Minibinder design against an HxlR-type helix-turn-helix protein

The target is an HTH hxlR-type domain-containing protein from Levilactobacillus, possibly one domain of it. Its binding site is mostly helical, bordered by strand residues and a loop. The binder is a helical protein of 85 residues. All structures and effects here come from computation rather than experiment.

Target sequence: MPISTQPTDCALPTEPRDYYHEDCPVLYALGKVDQKWKLPILWQIAGHHGLRYNELKRQVRGVTNTMLTKSLRELESDGLVSRHATSTVPPEVAYRLTLKGKQLLVTLQDLHQWGVTQLKQERRQQHAN

Starting binder: NNKEELFKEQFKEILEKYEDGSEEMKELVEFLKENVENMSAKNLLAMLELVLEDPEEFKEDYGEDAVEAVEELIKLVKEFLRENQ

This is the structural model for those sequences.
């Protein structure tokens, strides 16, 4: 039985559609990280290969305990982070990226690079003033 | 394009060597088969290398063979990217 070869698995729309009302894949994906603290949290976890709560609090500058706790709960509920007991004595809880979390961050690398370019251009324009 | 489709087939052929393992390994194989279809080779490599930054965690989650599988896949993806730069 042949495996389907779908010509329309493009991540971007190729024809006009209403992608803004429901089931828009880009809006769905951005919704997983559209809260102020979620991307900084994911970035710090990735860059340190897991972090405990108080380490995250220090690395994500300005976050309150309330917002950090809420953000971590939501990231865990979305399957982007998981809690693991450390092997220390006493055991402590560390937050690690799941495979889904790693996949999401990697797909954002091109957006990150676009942002780097735009910020450099803004700095040149501000310097010329 | 012909080279990209050959790459995806080779990627899946590597995964097929591991699909008769544990339930966790089967889940990993399914996940990676979806990723090769839906991610650029550059992003796929970055994800695989990120997985191997903590291989003991990965092995705890997916078993001993999972690290070997990802290492094979990394070699394939790097060769593809080198040839198609």
């Amino acid at each position: 039985m042949p495996i389907s070869t779908q010509p329309t698995d493009c991540a971007l729309p190729t024809e006009p559609r209403d992608y803004y009302h429901e089931d828009c894949p880009v809006l769905y994906a951005l919704g997983k990280v559209d809260q102020k603290w979620k991307l900084p949290i994911l970035w710090q976890i990735a860059g340190h290969h897991g972090l405990r709560y108080n380490e995250l609090k220090r690395q994500v500058r300005g976050v309150t305990n309330t917002m950090l706790t809420k953000s971590l709960r939501e990231l865990e509920s979305d399957g982007l982070v998981s809690r693991h007991a450390t092997s220390t004595v006493p055991p402590e809880v560390a937050y690690r990226l799941t495979l889904k979390g790693k996949q999401l961050l990697v797909t954002l690398q091109d957006l990150h690079q676009w942002g780097v370019t735009q910020l450099k251009q803004e700095r040149r324009q501000q310097h010329a003033n | 394009n012909n080279k990209e489709e050959l790459f995806k087939e080779q990627f899946k052929e590597i995964l097929e060597k591991y699909e008769d393992g544990s339930e966790e390994m089967k889940e990993l194989v399914e996940f990676l088969k979806e990723n090769v279809e839906n991610m650029s080779a550059k992003n796929l490599l970055a994800m695989l290398e990120l997985v191997l930054e903590d291989p003991e965690e990965f092995k705890e989650d997916y078993g001993e063979d999972a690290v070997e599988a990802v290492e094979e896949l990394i070699k394939l993806v790097k060769e593809f990217l080198r040839e198609n730069q």

Each variant is built on the best design so far, called the template, and compared with it. Mutations are always in the binder.

The first variant changes Met47 to Tyr and Leu50 to Tyr. Both original residues touch target Lys102, and Met47 also meets Gln103 and Val106. Introduced into this binder, the pair is predicted to be neutral and is not kept. Tyr47 hydrogen-bonds to the target's Leu99 backbone, Tyr50 reaches Val106 and binder Val51 meets Leu99. Binder Asn43 and Ala46 lose Val106, however, which may cancel the gains.

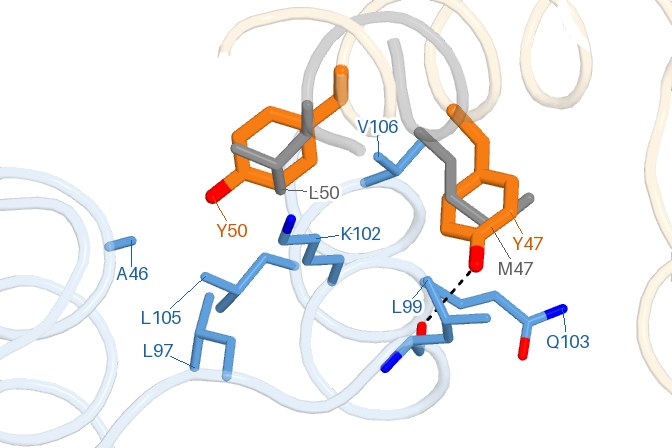
Met47 to Tyr and Leu50 to Tyr near target Leu99, Lys102 and Val106, with old side chains gray, new ones orange and target residues blue. Here and below, any dashes link polar atoms that lie close in one sampled model; the text counts only contacts that most of the models share.

Val51 to Tyr comes with Glu57 to Leu. Val51 grazes target Leu99 and Lys102, while Glu57 forms a salt bridge with Arg96. Modelled binding shows a loss relative to the template, and the binder cannot be placed reliably. Leucine cannot pair with arginine's charge, and tyrosine may be too bulky at 51.

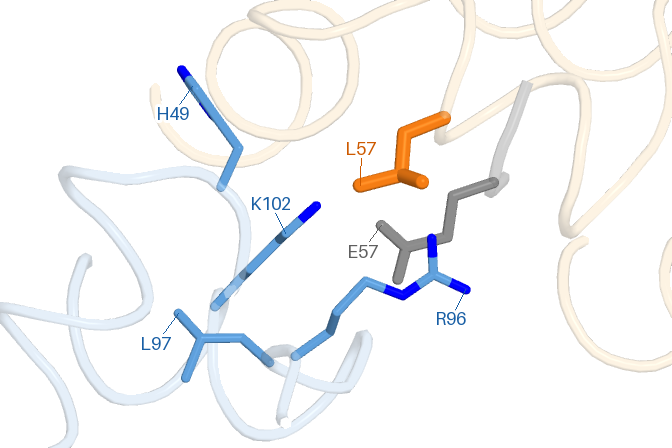
Glu57 to Leu beside target Arg96.

Next are Leu28 to Phe, Ala46 to Pro and Glu53 to Gln. Leu28 brushes target Leu99, Ala46 rests on Val106 and Glu53 hydrogen-bonds to His49. Predicted affinity worsens, with no dependable binding mode. Proline may distort the binder's third helix, though the other mutations could contribute.

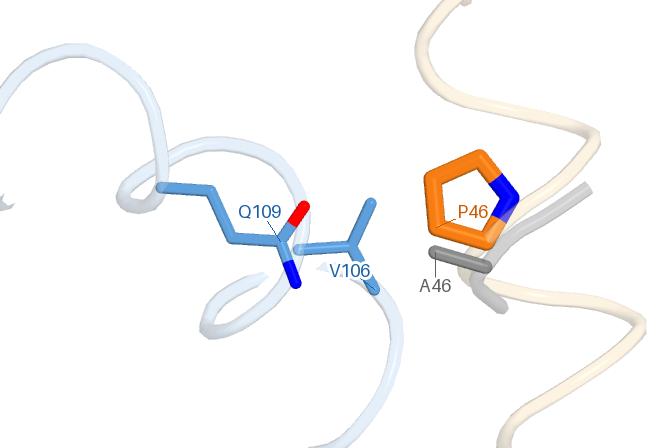
Binder Ala46 to Pro near target Val106 and Gln109.

Leu50 to Phe is paired with Tyr62 to Phe, at positions touching target Lys102 and Leu99 respectively. Owing to these mutations, the modelled complex strengthens, and both enter the template. Phe62 keeps Leu99, while Phe50 adds target Ala46 and Leu97 to its Lys102 contact. The ring at 50 probably fills a nonpolar hollow more fully than leucine.

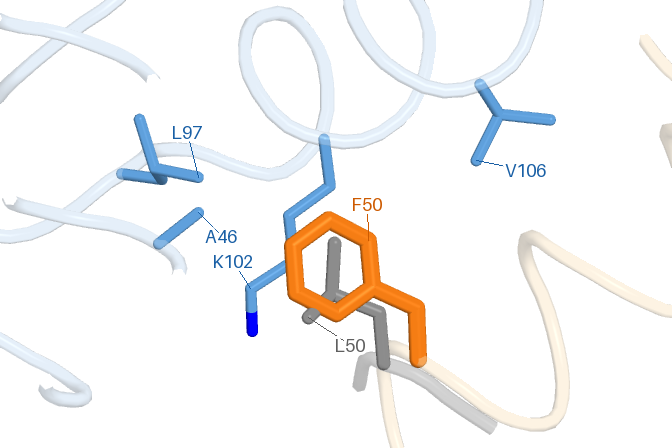
Leu50 to Phe among target Ala46, Leu97 and Lys102.

Asn35 to Glu, Glu60 to Asp and Phe62 to Leu follow. Asn35 hydrogen-bonds to target Gln103, Glu60 skims Arg96 and Phe62 lies against Leu99. Grafting these onto the template greatly loosens its predicted grip, leaving its position uncertain. A charge beside Gln103 and the loss of the ring over Leu99 are both plausible causes.

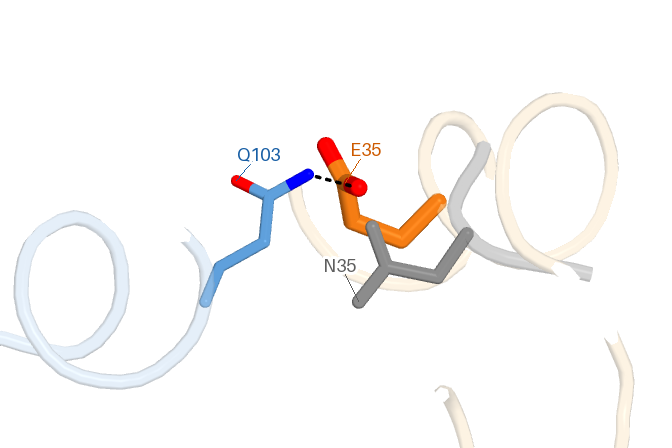
Asn35 to Glu beside target Gln103.

Another variant takes Asn43, which contacts target Val106, to Trp, and Val51, just within reach of Leu99 and Lys102, to Glu. Together they are a large setback for predicted binding, and no credible complex emerges. Tryptophan may crowd the target helix, while glutamate puts a charge next to a hydrophobic leucine.

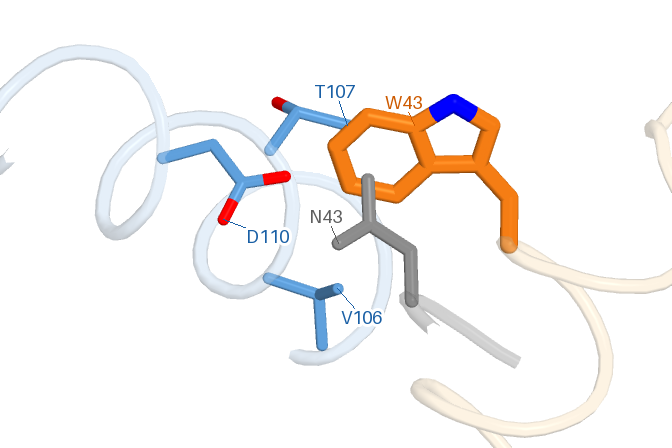
Asn43 to Trp near target Val106, Thr107 and Asp110.

Asn35 to Lys and Phe50 to Asp replace the partner of target Gln103 and the ring against Ala46, Leu97 and Lys102. The computed result is a heavy loss relative to the template, without a trustworthy placement. Even with Lys102 nearby, aspartate probably suits this largely nonpolar spot poorly, and position 35 again carries a charge.

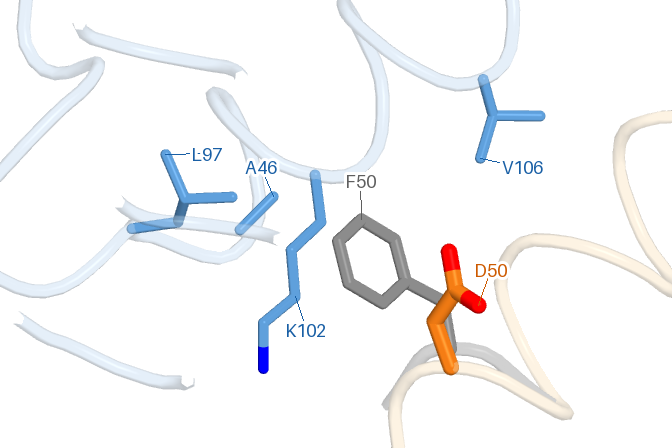
Phe50 to Asp, laid onto the earlier design's pose, near target Ala46, Leu97 and Lys102.

Phe50 to Leu restores the starting residue in that same hollow, alongside Glu53 to Arg, where the glutamate now only grazes target His49. Expected affinity worsens. Leu50 holds Lys102 but loses target Ala46 and Leu97, and Arg53 stays marginal. The lost packing is the likelier explanation.

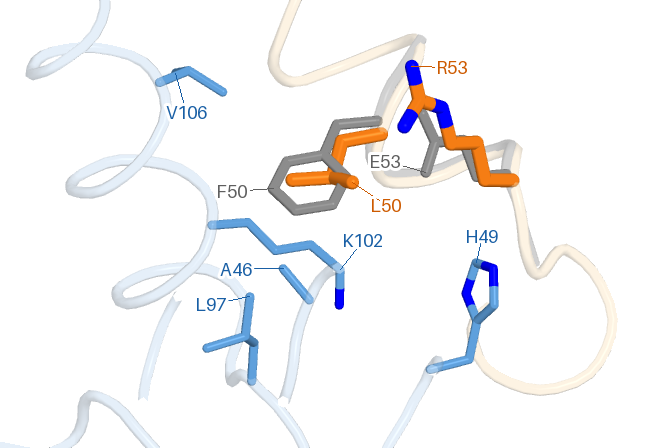
Phe50 to Leu and Glu53 to Arg near target Ala46, His49, Leu97 and Lys102.

Glu57 to Asp and Phe62 to Tyr alter the residues against target Arg96 and Leu99. With both, the modelled complex is about as strong as before, and the template stands. Asp57 forms a salt bridge with Arg96, Tyr62 still covers Leu99, and binder Asp54 gains a hydrogen bond to His49. Keeping an acid and an aromatic ring apparently preserves what matters.

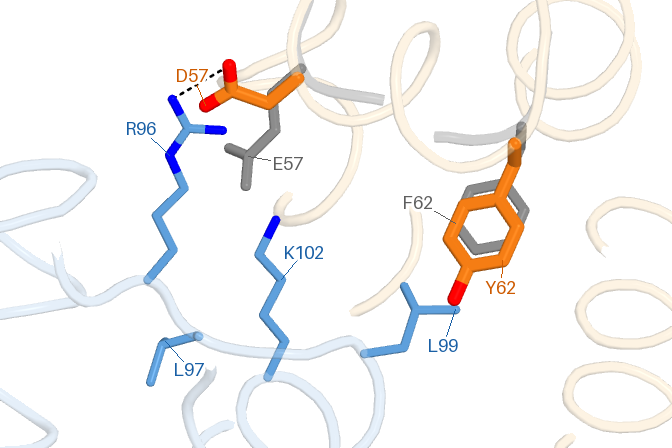
Glu57 to Asp and Phe62 to Tyr beside target Arg96 and Leu99.

Phe31, which lies on target Leu99 and Gln103, goes to Ala, and binder Ala46, on Val106, goes to Asn. Grafted onto the template, these loosen its predicted grip. Ala31 hardly reaches either partner, and binder Met39 loses Gln103. Asn46 trades Val106 for a hydrogen bond to Gln109, which seems too little to repay the missing packing.

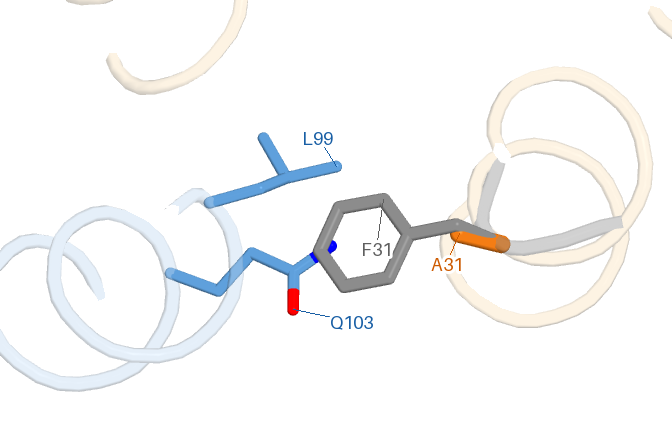
Phe31 to Ala near target Leu99 and Gln103, with the old binder laid onto the new pose.

Asn43 to Ser and Phe62 to Ile change residues contacting target Val106 and Leu99. In this binder they are predicted to be a major setback. Ser43 only brushes Val106, and Ile62 has no lasting target contact. Both side chains are probably too short to span the gap.

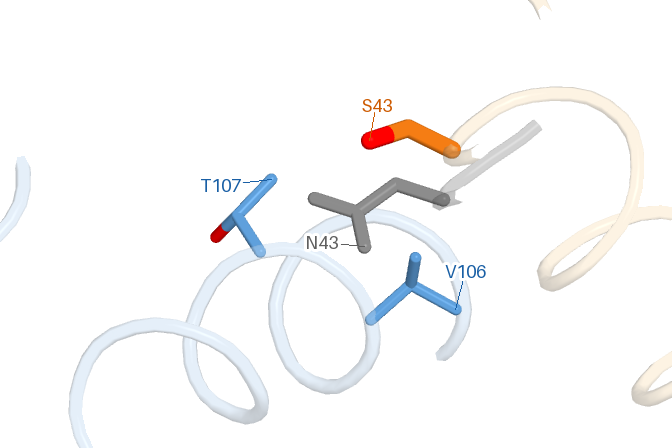
Asn43 to Ser near target Val106 and Thr107.

Asp61 to Gln, at a position with no stable target contact, accompanies Phe62 to Lys over target Leu99. Computed binding falls below the template's. Gln61 also finds no steady partner, and Lys62 just grazes Leu99. A flexible, charged chain is probably a poor substitute for a flat ring here.

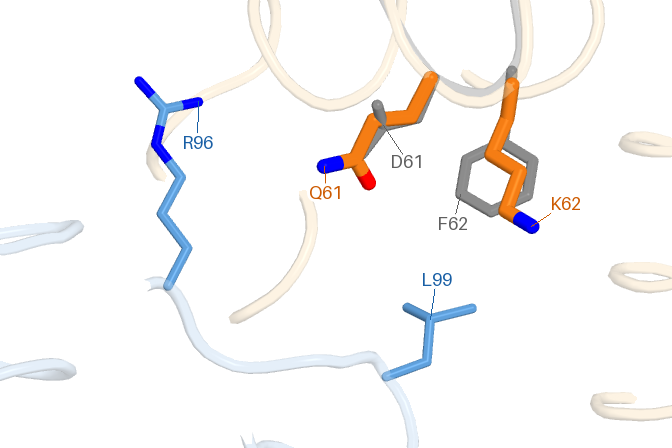
Phe62 to Lys and Asp61 to Gln near target Leu99 and Arg96.

Leu28 to Ala and Glu53 to Arg affect residues lightly touching target Leu99 and His49. Predicted affinity declines. Yet Ala28 still brushes Leu99, Arg53 hydrogen-bonds to the backbone of target Ala46, and binder Asp61 gains a salt bridge with Arg96. These contacts do not explain the loss.

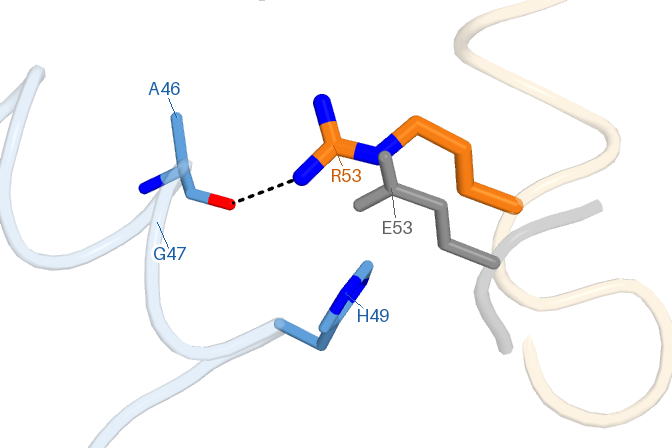
Glu53 to Arg near target Ala46, Gly47 and His49.

Asn35 to Ser changes the hydrogen-bond partner of target Gln103, and Val51 to Ile enlarges a residue skimming Leu99 and Lys102. The complex is predicted to strengthen, and both are carried forward. Ser35 keeps the hydrogen bond, while Ile51 settles against Leu99. Its extra carbon plausibly closes a small hydrophobic gap, although neither mutation is tested alone.

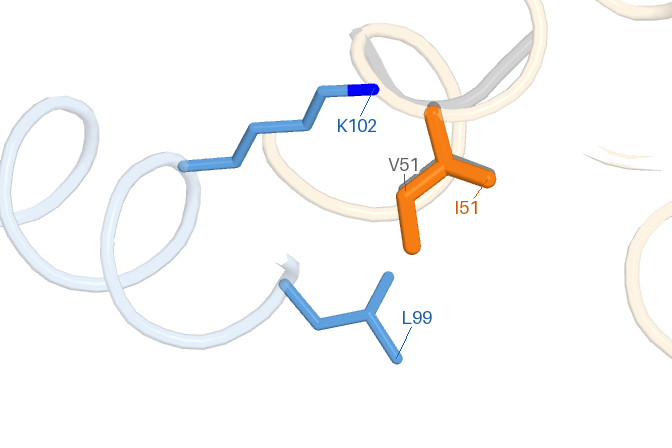
Val51 to Ile beside target Leu99 and Lys102.

Met39 to Arg, Phe58 to Tyr and Asp61 to Leu come together. Met39 touches target Gln103, Phe58 grazes Leu99, and Asp61 now forms a salt bridge with Arg96. Adding them to the template sharply loosens its modelled grip, and no reliable arrangement is found. Leucine removes the charge pairing, and the other mutations add polarity where nonpolar contact may be needed.

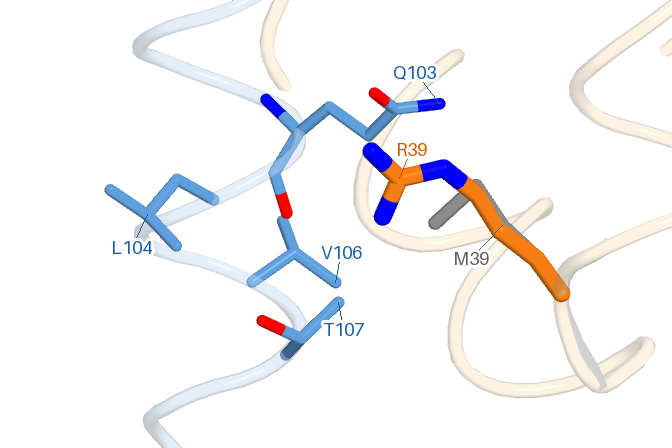
Met39 to Arg, laid onto the earlier design's pose, near target Gln103, Leu104 and Thr107.

Binder Ala46 to Gly and Phe50 to Ala trim the side chains against target Val106 and the Ala46, Leu97 and Lys102 hollow. The pair is a setback for predicted binding. Only faint contacts with Val106 and Lys102 remain at these positions. The hollow is probably left empty, and glycine may also destabilize the helix.

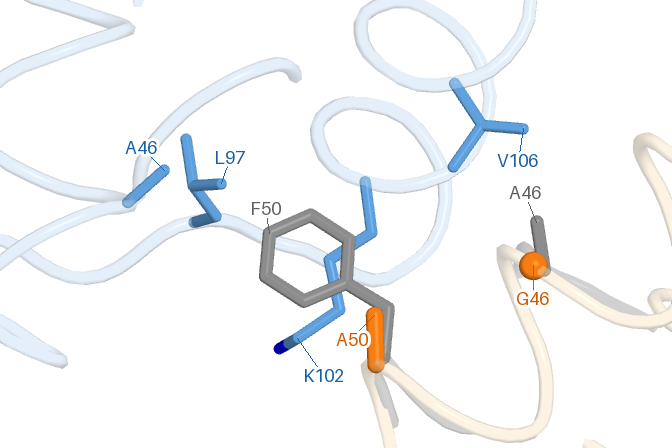
Binder Phe50 to Ala and Ala46 to Gly near target Ala46, Leu97, Lys102 and Val106.

Ser35 to Asp, opposite target Gln103, is combined with Phe50 to Tyr in the hollow. Modelled binding shows a large loss relative to the template, and the binder's placement is uncertain. Tyr50 was tolerated in the first variant, so suspicion falls more on the charge at 35, though the hydroxyl may fit less well in this template.

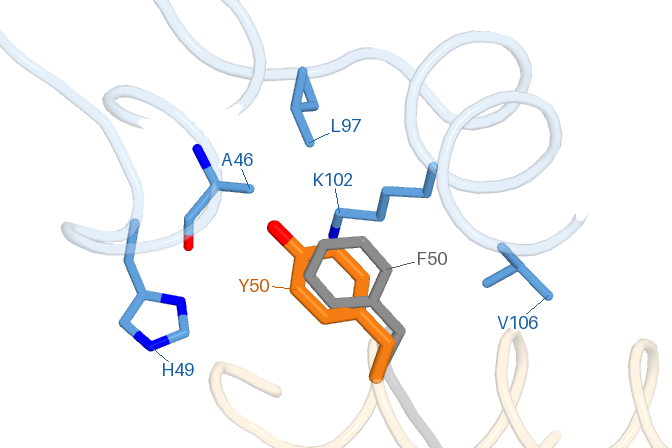
Phe50 to Tyr, laid onto the earlier design's pose, near target Ala46, Leu97 and Lys102.

Asp54 to Asn alters a loop residue grazing target His49, and Glu60 to Ile one with no persistent target contact. Predicted affinity is maintained, and neither is adopted. Asn54 sits closer against His49, Ile60 stays off the target, and binder Phe31 loses a contact with Lys100. These peripheral positions seem tolerant.

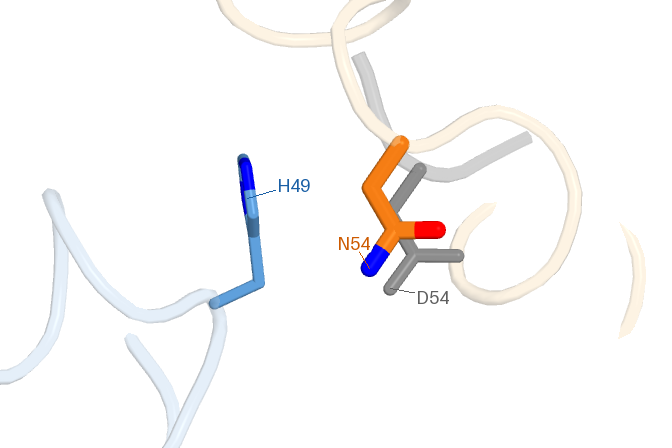
Asp54 to Asn beside target His49.

Met47 to Leu, Glu57 to His and Glu68 to Pro are made together. Met47 touches target Gln103 and Val106, Glu57 has its salt bridge with Arg96, and Glu68 makes no steady contact. Owing to the three, the modelled complex strengthens, and they join the template. Leu47 lies against Lys102 and Gln103, His57 touches and hydrogen-bonds to Arg96, Pro68 stays off the target, and Phe31 loses Lys100. Leucine may fit more snugly, and Asp61 still pairs with Arg96, but the contacts do not single out a cause.

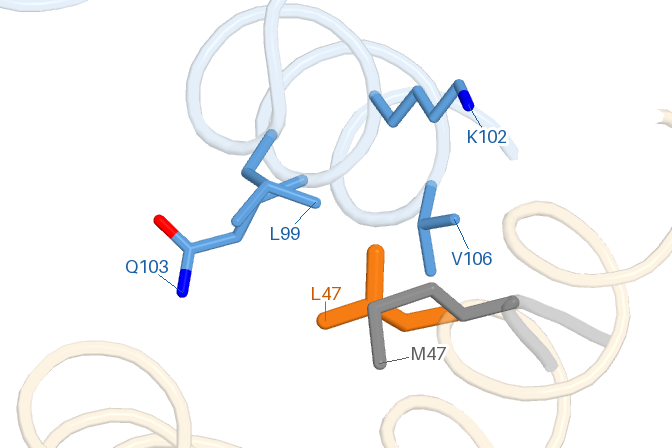
Met47 to Leu among target Leu99, Lys102, Gln103 and Val106.

This last template is the best design overall, predicted to bind far better than the start and with a confidently modelled interface. It carries Asn35 to Ser, Met47 to Leu, Leu50 to Phe, Val51 to Ile, Glu57 to His, Tyr62 to Phe and Glu68 to Pro.

Final binder: NNKEELFKEQFKEILEKYEDGSEEMKELVEFLKESVENMSAKNLLALLEFILEDPEHFKEDFGEDAVPAVEELIKLVKEFLRENQ

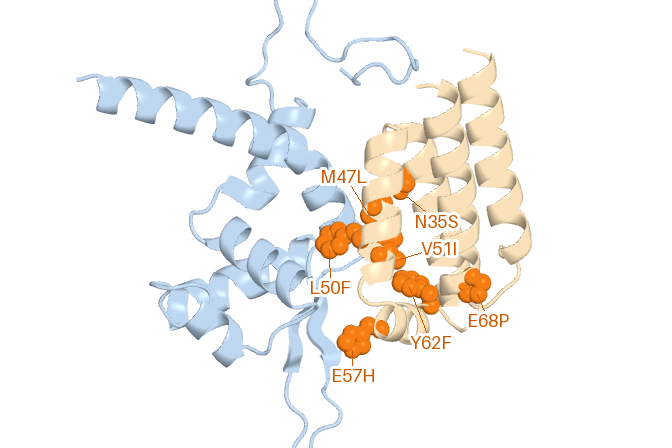
The final complex, with the target pale blue, the binder pale orange and side chains that differ from the start as orange spheres.

The predictions favor a hydrophobic center with polar edges, although every variant combines mutations, so individual preferences are inferred. Target Leu99 is best surrounded by aromatic rings at binder positions 31 and 62 and isoleucine at 51. Phenylalanine at 50 suits the hollow of target Ala46, Leu97 and Lys102. Binder Met39 and Leu47 cover Gln103, while binder Asn43 and Ala46 meet Val106.

At the edges, the predictions favor a small, uncharged hydrogen-bonding residue at 35 for target Gln103, and histidine or an acid at 57 with aspartate at 61 for Arg96. They disfavor charges at 35, 50, 51 and 62, very bulky residues at 43 and 51, proline or glycine at 46, arginine at 53, and leucine in place of Arg96's partners. Above all, they weigh against shrinking the central rings, and a new hydrogen bond does not appear to make up for lost packing.